# Designing a nanobody against a DUF35 protein

The target is a bacterial DUF35 domain-containing protein.

Target sequence: MTTERDYDKLLTVALDKAMPYDWSIGLHGSMFFQEIRENQRFVGIRCPKCNKVYVPPRRVCGPCYTEMDELVPLSDTGILRAFSTVNYPFIDPNTGGQRPVPYTYGYIQMDGADNIFSHIINETDVSKIEVGMRLKAVFKPKEEMQGHITDIIHFDIIS

Starting nanobody, numbered sequentially along the chain: QVQLVESGGGLVQTGDSLRLSCAASGRTISNDGMGWFRQAPGKERELVAAITSDGRLTYYADFAKGRFTISRDNAKNMLYLRMSSLKPEDTAVYYCAAAERKSLMLKEERYDYWGQGTQVTVSS

Predicted starting complex, target first:
Amino acid sequence: MTTERDYDKLLTVALDKAMPYDWSIGLHGSMFFQEIRENQRFVGIRCPKCNKVYVPPRRVCGPCYTEMDELVPLSDTGILRAFSTVNYPFIDPNTGGQRPVPYTYGYIQMDGADNIFSHIINETDVSKIEVGMRLKAVFKPKEEMQGHITDIIHFDIIS
Amino acid sequence: QVQLVESGGGLVQTGDSLRLSCAASGRTISNDGMGWFRQAPGKERELVAAITSDGRLTYYADFAKGRFTISRDNAKNMLYLRMSSLKPEDTAVYYCAAAERKSLMLKEERYDYWGQGTQVTVSS
């Protein structure tokens, strides 16, 4: 029927559109990129009602309709929960441009966070990728960082 | 009984530097997120800077970025604010605050313990 790749592409596009690129404007986005630049790790934000930790930080917990203000330092590692390898030259949701194919988008639960963070995985051979694998972020050199999601180059598989 | 005591305030001139200190007693703050707040006459109290319990994450209000540095010494149970390039609009009472959480808190109502404040006055 449909190949796993074709189905995964549709899922990837839908999920990426749920996290607008411009959310980085303001305090919460500023803190996220500051932590990446200064310490090469992630920061999340905790909801005071449900205690869920979201990465990247955002102003409001959607389910609770509650403003969040508790910033939580995280690491640079996570676990792969789903992935999709893209073989058609679609618009890259992280850059707004066309990315050379093939590339793999991962749906990553960062250690200590309760939501999904999506980004490029540094592996395009589907046979080498399994849900449950451990991942580690790879960052641009500090002098090349621009306060943008592409400051995270990709995630490496580490186990 | 928990007590936070600020010191290091005073009258200075525009362009000067000051270092505020906050000594904690009755509680070890090594597990507390900490913050500096300020309140100018007729204004609401506002966050100046905040820091996690282990010092790994810091926040600065826009007016403080590049001029102020928050730091802590958990071995001495102390919090600090180094202020440089001071301006008349920095004139305020500065408060030290601690939260019973390790994380960084942005809103004053999240802080459980407060000092009495130290006056900083910057003349032109």

All structures and binding effects described here come from computation, not from experiment.

## CDR2 and CDR3 side chains

The first candidate combines L57I and R110F. In the nanobody's CDR2, Leu57 rests against Met31 on a target helix, while Arg110 in CDR3 forms salt bridges with the target's Asp69 and Glu70. Computed binding goes down sharply, and no reliable complex emerges. Phenylalanine cannot pair with acidic residues, a plausible cause, although the isoleucine may contribute.

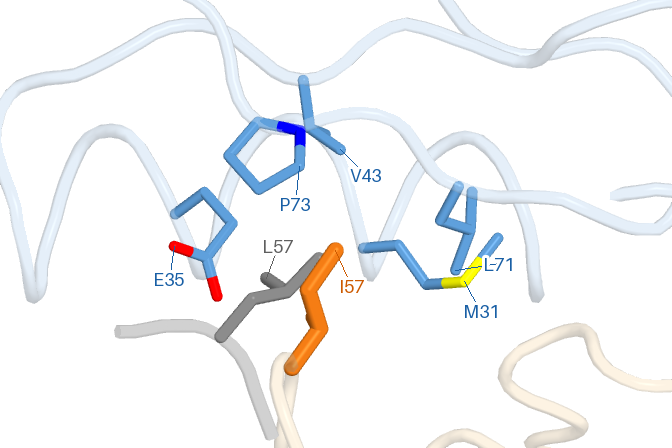
L57I is shown near target Met31, Glu35 and Leu71, with the old side chain gray, the new one orange and target residues blue. In every panel, a dashed line is a polar contact in that particular model; the text goes by what most predictions agree on, which may be fewer bonds.

The next candidate carries R56K and L57A. Binder Arg56 makes backbone hydrogen bonds to target Asn39 and Arg41, and lies against Arg41 despite their like charges; Leu57 touches Met31. The pair is expected to reduce affinity greatly. The binder's placement becomes uncertain, perhaps because alanine offers little to replace leucine's packing, but the effects cannot be separated.

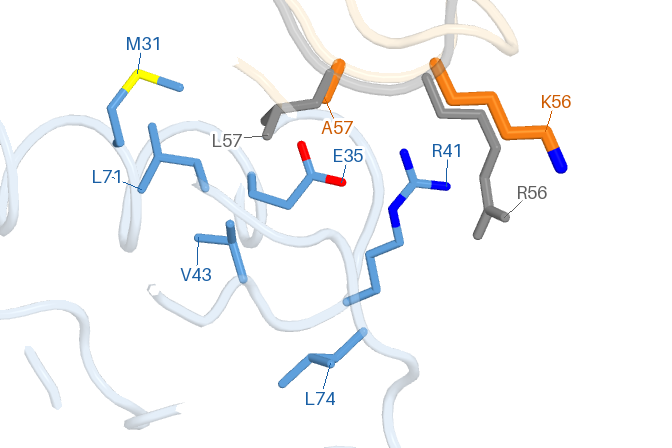
R56K and L57A are laid onto the parent's pose near target Met31, Glu35 and Arg41.

L104I and M105I alter the stretch of CDR3 beside a target strand. Leu104 packs against target Leu71 and shares a backbone-to-backbone hydrogen bond with it, and Met105 leans on Glu70. Computed binding goes up, and this candidate becomes the parent sequence. The isoleucines keep those contacts, and binder Thr52 now meets target Pro73. Beta-branched residues favor an extended backbone, which may suit pairing with a strand, though neither replacement can be credited alone.

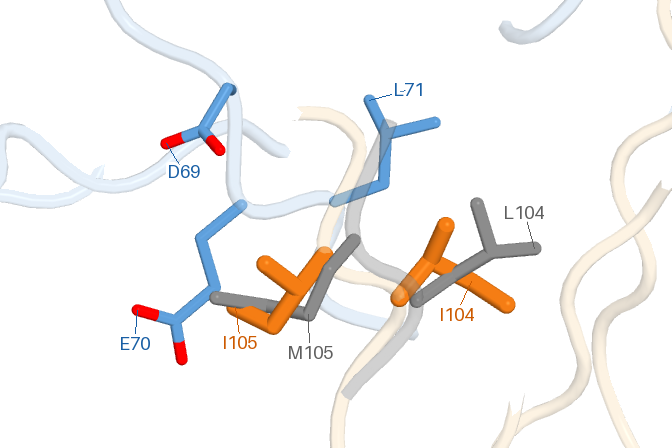
L104I and M105I appear beside target Asp69, Glu70 and Leu71.

R56K is now tested alone. In this parent, Arg56 lies against the target's similarly charged Arg41. The replacement is expected to reduce affinity. Lys56 makes a backbone hydrogen bond to Arg41 but no longer packs against it. Flat arginine head groups can stack despite their charge, so the lost packing may matter in this setting.

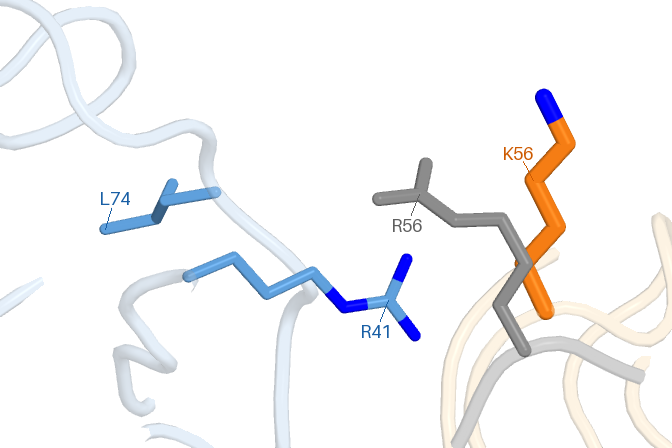
R56K is shown with target Arg41 and Leu74.

R110L changes only the binder arginine that bridges to target Asp69 and Glu70. Computed binding goes down steeply, leaving no dependable docking arrangement. Leucine has no charge to offer these carboxylates, which suggests that the salt bridges help anchor CDR3.

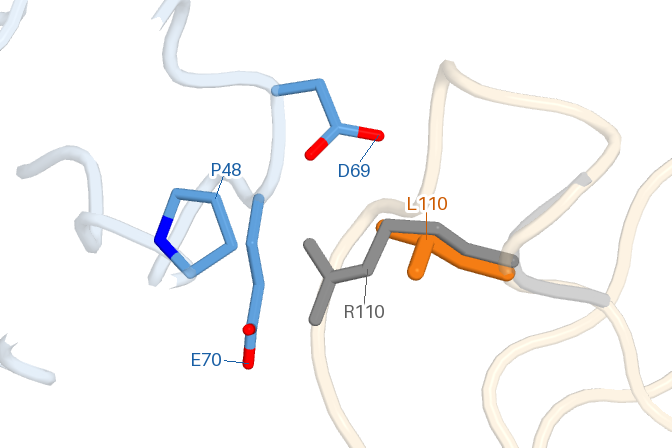
R110L is laid onto the parent's pose near target Pro48, Asp69 and Glu70.

Another candidate pairs T28S with R56K. Thr28, in CDR1, has no lasting contact with the target, and Arg56 rests on target Arg41. Computed binding goes down. Ser28 also stays clear, Lys56 makes a backbone hydrogen bond to target Asn39, and binder Leu106 loses its packing on Leu71. The outcome resembles that of R56K alone, so the serine appears to offer no compensation.

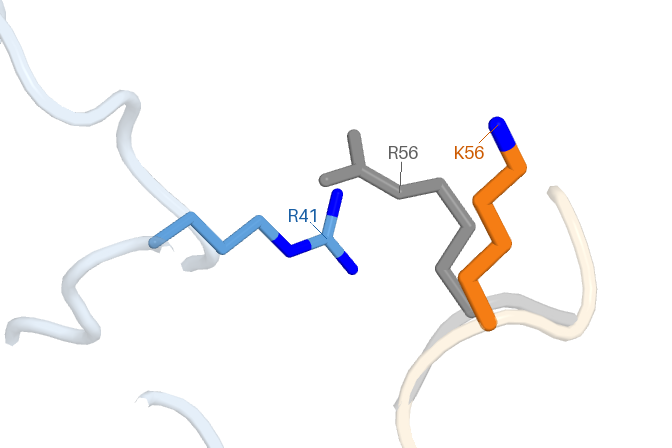
R56K is shown near target Arg41, with the old binder laid onto the new pose.

## Along the target strand

L57Y, T58V, I104Q and L106N come together. Binder Leu57 contacts target Met31 and Leu71, while Thr58 only grazes Met31 and Gln34. Ile104 pairs with the Leu71 backbone, and Leu106 with that of Asp69; both pack on Leu71. This combination is expected to reduce affinity severely, and no convincing complex forms. Polar amides may cover Leu71 poorly, though any of the replacements could be responsible.

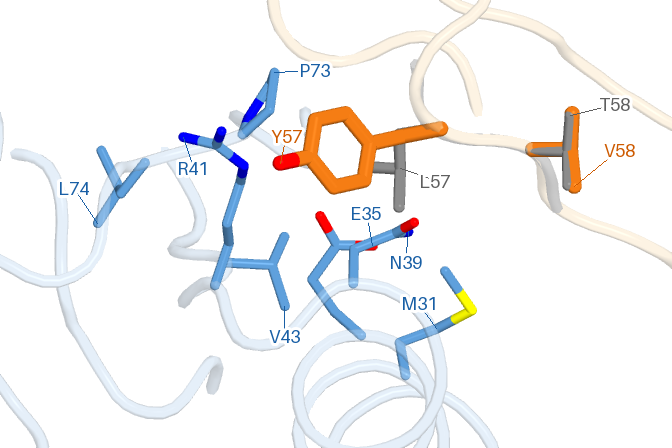
L57Y and T58V are laid onto the parent's pose near target Met31, Glu35 and Arg41.

S103T, I104M, I105W and L106V rewrite a continuous run of CDR3. Ser103 hydrogen-bonds to target Glu70 and touches Val72, Ile104 lies on Leu71, Ile105 on Glu70, and Leu106 on Asp69 and Leu71. Computed binding goes down by a wide margin, with no trustworthy placement. Bulky tryptophan or shorter valine might disturb the fit along the strand, but neither is isolated.

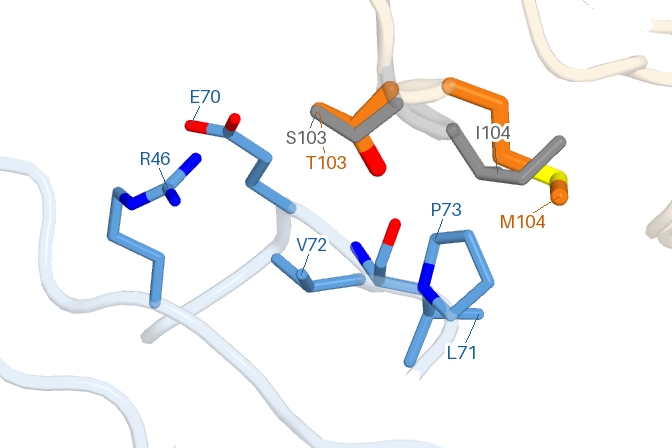
S103T and I104M are laid onto the parent's pose beside target Glu70, Leu71 and Val72.

The following candidate has T52Y and R101V. Binder Thr52 touches target Pro73, and Arg101 forms a salt bridge with Glu70 while sitting near the positive Arg46. A large drop in affinity is expected. Tyr52 still reaches Pro73, but Val101 makes no stable contact, and binder Arg56 loses touch with Arg41. The missing salt bridge probably outweighs any relief from repulsion, although the larger tyrosine may also shift CDR2.

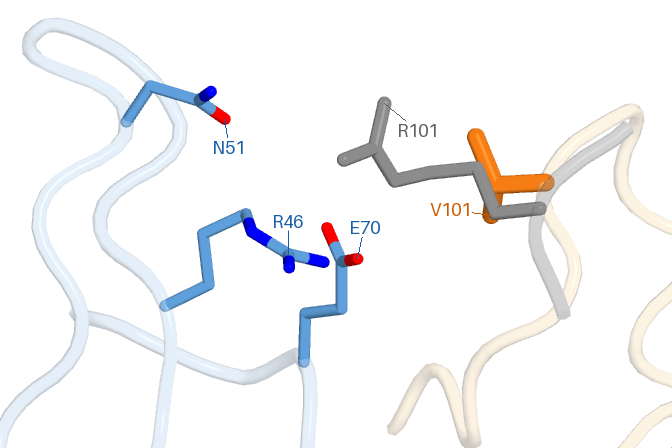
R101V is shown with target Arg46, Asn51 and Glu70.

S103T by itself adds a methyl group to the binder serine that hydrogen-bonds to target Glu70 and packs against Glu70 and Val72. It is expected to enhance affinity and joins the parent sequence. Thr103 keeps the same contacts, so these do not explain the gain. Its branching may steady the extended backbone while preserving the hydroxyl.

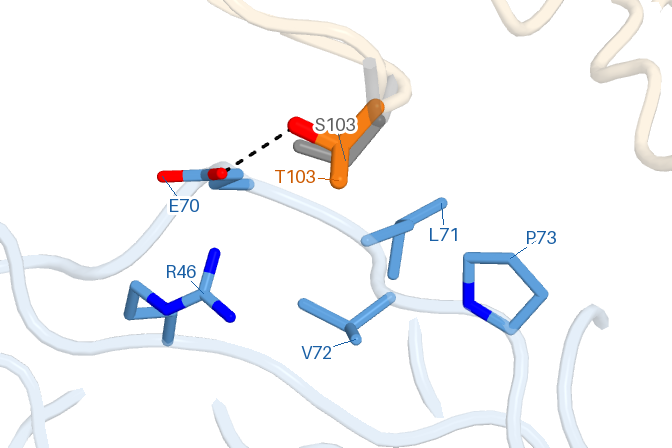
S103T appears beside target Glu70, Leu71 and Val72.

## The helix face and the acidic patch

L57N, R101S, T103I and R110I span both regions. Binder Leu57 now contacts target Met31 and Pro73. Arg101 and Arg110 form salt bridges with Glu70, Arg110 also with Asp69, and Thr103 hydrogen-bonds to Glu70. Computed binding goes down heavily, and the complex is poorly defined. Stripping charges and a hydroxyl from around Glu70 is a likely cause, whatever Asn57 contributes.

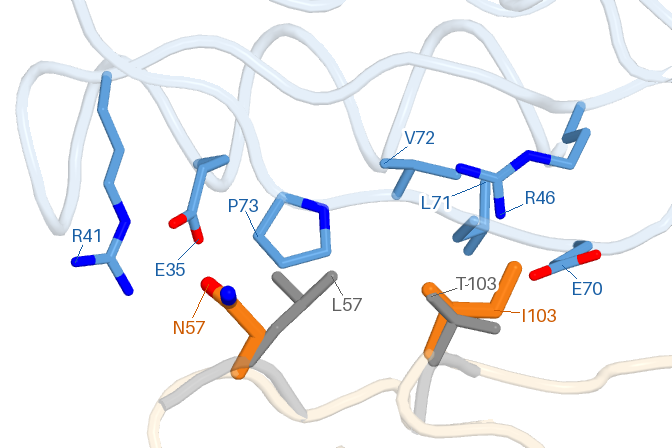
T103I and L57N are laid onto the parent's pose near target Glu35, Arg41, Glu70 and Val72.

L57G removes the binder side chain that rests on target Met31 and Pro73. This is expected to reduce affinity drastically, and the binder finds no reliable position. Glycine offers neither packing nor side-chain hydrogen bonds, and may also loosen CDR2.

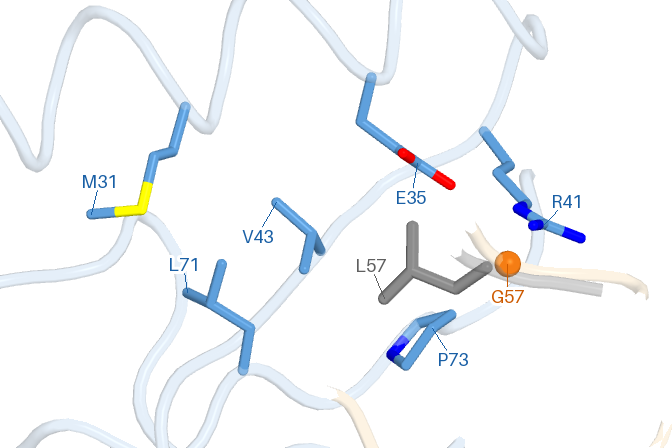
L57G is shown near target Met31, Glu35, Arg41 and Pro73.

With I105V and R110G, the affected binder residues are Ile105, against target Glu70, and Arg110, bridging to Asp69 and Glu70. Computed binding goes far down, without a credible docked structure. Valine is a modest change, so the earlier R110L result points to the missing arginine as the likelier cause.

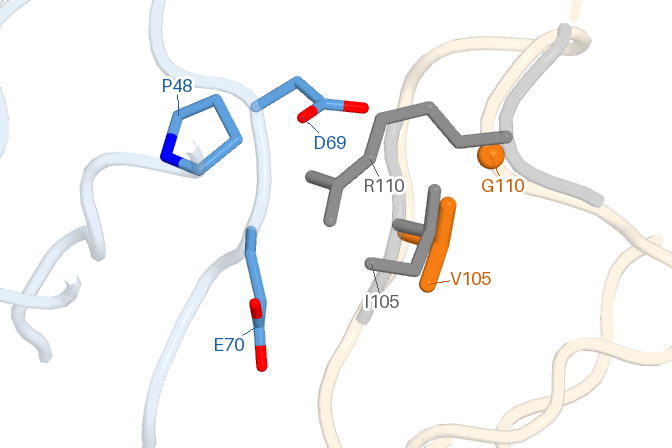
R110G and I105V are laid onto the parent's pose near target Pro48, Asp69 and Glu70.

## CDR2 around target Arg41

T28S, R56K, L57S and K102E make up the next candidate. Binder Thr28 and Lys102 have no persistent target contacts, Arg56 sits near the like charge of Arg41, and Leu57 packs on Met31 and Pro73. Computed binding goes up, and all of these replacements enter the parent sequence.

Ser57 hydrogen-bonds to target Glu35 and Arg41, and Lys56 makes a backbone hydrogen bond to Asn39. Ser28 and Glu102 remain out of contact, while binder Lys107 loses a backbone hydrogen bond to Asp69. A small hydroxyl side chain may substitute for leucine's packing by engaging the nearby charged residues. Since T28S with R56K lowered computed binding in an earlier parent, L57S is a plausible source of the gain, but K102E or the combination could matter too.

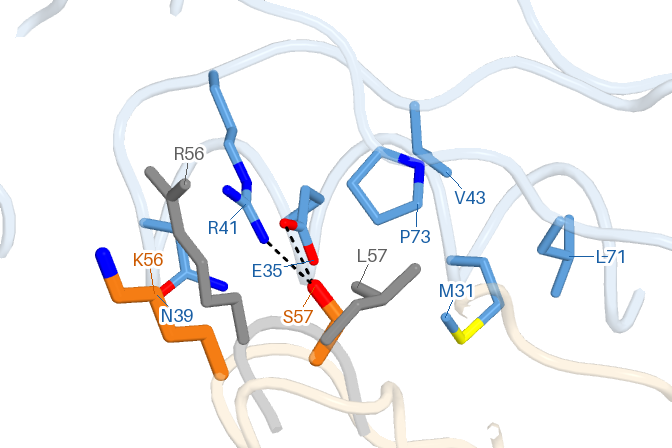
L57S and R56K are shown with target Met31, Glu35, Asn39 and Arg41.

D54W and T58W place tryptophans in CDR2. Asp54 only brushes target Arg41, and Thr58 makes a backbone hydrogen bond to Gln34. The expected effect is to reduce affinity greatly, and no well-defined complex results. The large rings may crowd the loop against the target, though which does more harm is unknown.

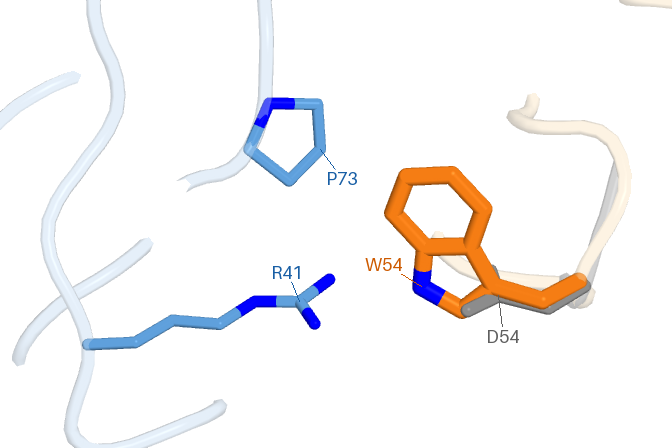
D54W is laid onto the parent's pose near target Arg41 and Pro73.

Another candidate brings S57Y, R101H, I104Y and K107N. Binder Ser57 hydrogen-bonds to target Glu35 and Arg41, and Arg101 forms a salt bridge with Glu70. Ile104 pairs with Leu71, while Lys107 forms a salt bridge with Glu67 and touches Asp69. Computed binding goes down sharply, and the binder's position is unresolved. Lost positive charge and added aromatic bulk are both reasonable explanations.

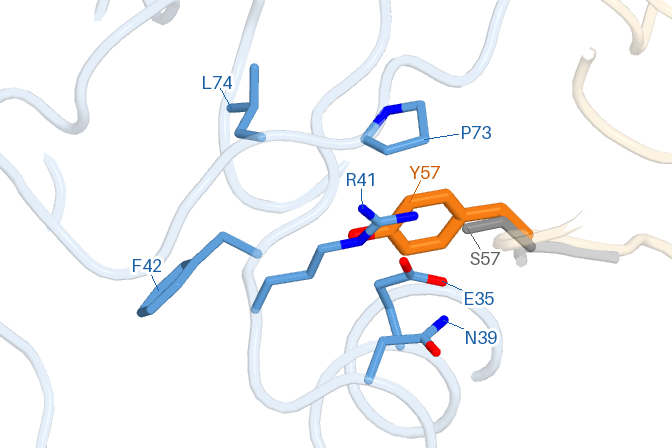
S57Y is laid onto the parent's pose near target Glu35, Asn39 and Arg41.

## The complete interface

The best design overall carries T28S, R56K, L57S, K102E, S103T, L104I and M105I. Its computed binding is far above that of the starting nanobody, and its interface is predicted with confidence.

Final sequence: QVQLVESGGGLVQTGDSLRLSCAASGRSISNDGMGWFRQAPGKERELVAAITSDGKSTYYADFAKGRFTISRDNAKNMLYLRMSSLKPEDTAVYYCAAAERETIILKEERYDYWGQGTQVTVSS

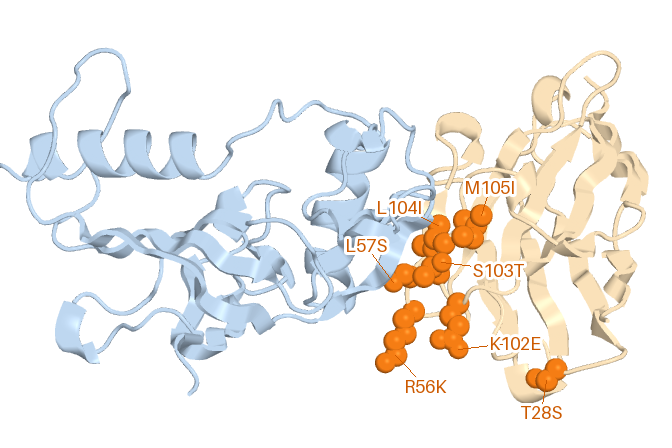
The final complex shows the target in pale blue and the binder in pale orange, with side chains that differ from the start as orange spheres.

The predictions favor positive side chains facing the target's acidic patch: binder Arg110 at Asp69 and Glu70, Arg101 at Glu70, and Lys107 at Glu67. The evidence is clearest for Arg110, the only one replaced on its own. Along the adjoining strand, they favor Thr103 for its hydrogen bond to Glu70, followed by aliphatic Ile104, Ile105 and Leu106, with backbone pairing to target Leu71 and Asp69.

In CDR2, they favor a side chain at position 57 that engages the target, either leucine packing on Met31 or, in the final combination, serine bonding to Glu35 and Arg41. Binder Thr58 bonds to Gln34, Tyr59 covers Leu27 and Met31, and Thr52 touches Pro73. Lysine at position 56 appears in a favored design only alongside Ser57 and Glu102.

The predictions argue against removing the charges that face the acidic patch and against glycine at position 57. They also discourage new aromatic bulk in either contact loop, although such residues were tested only in combinations.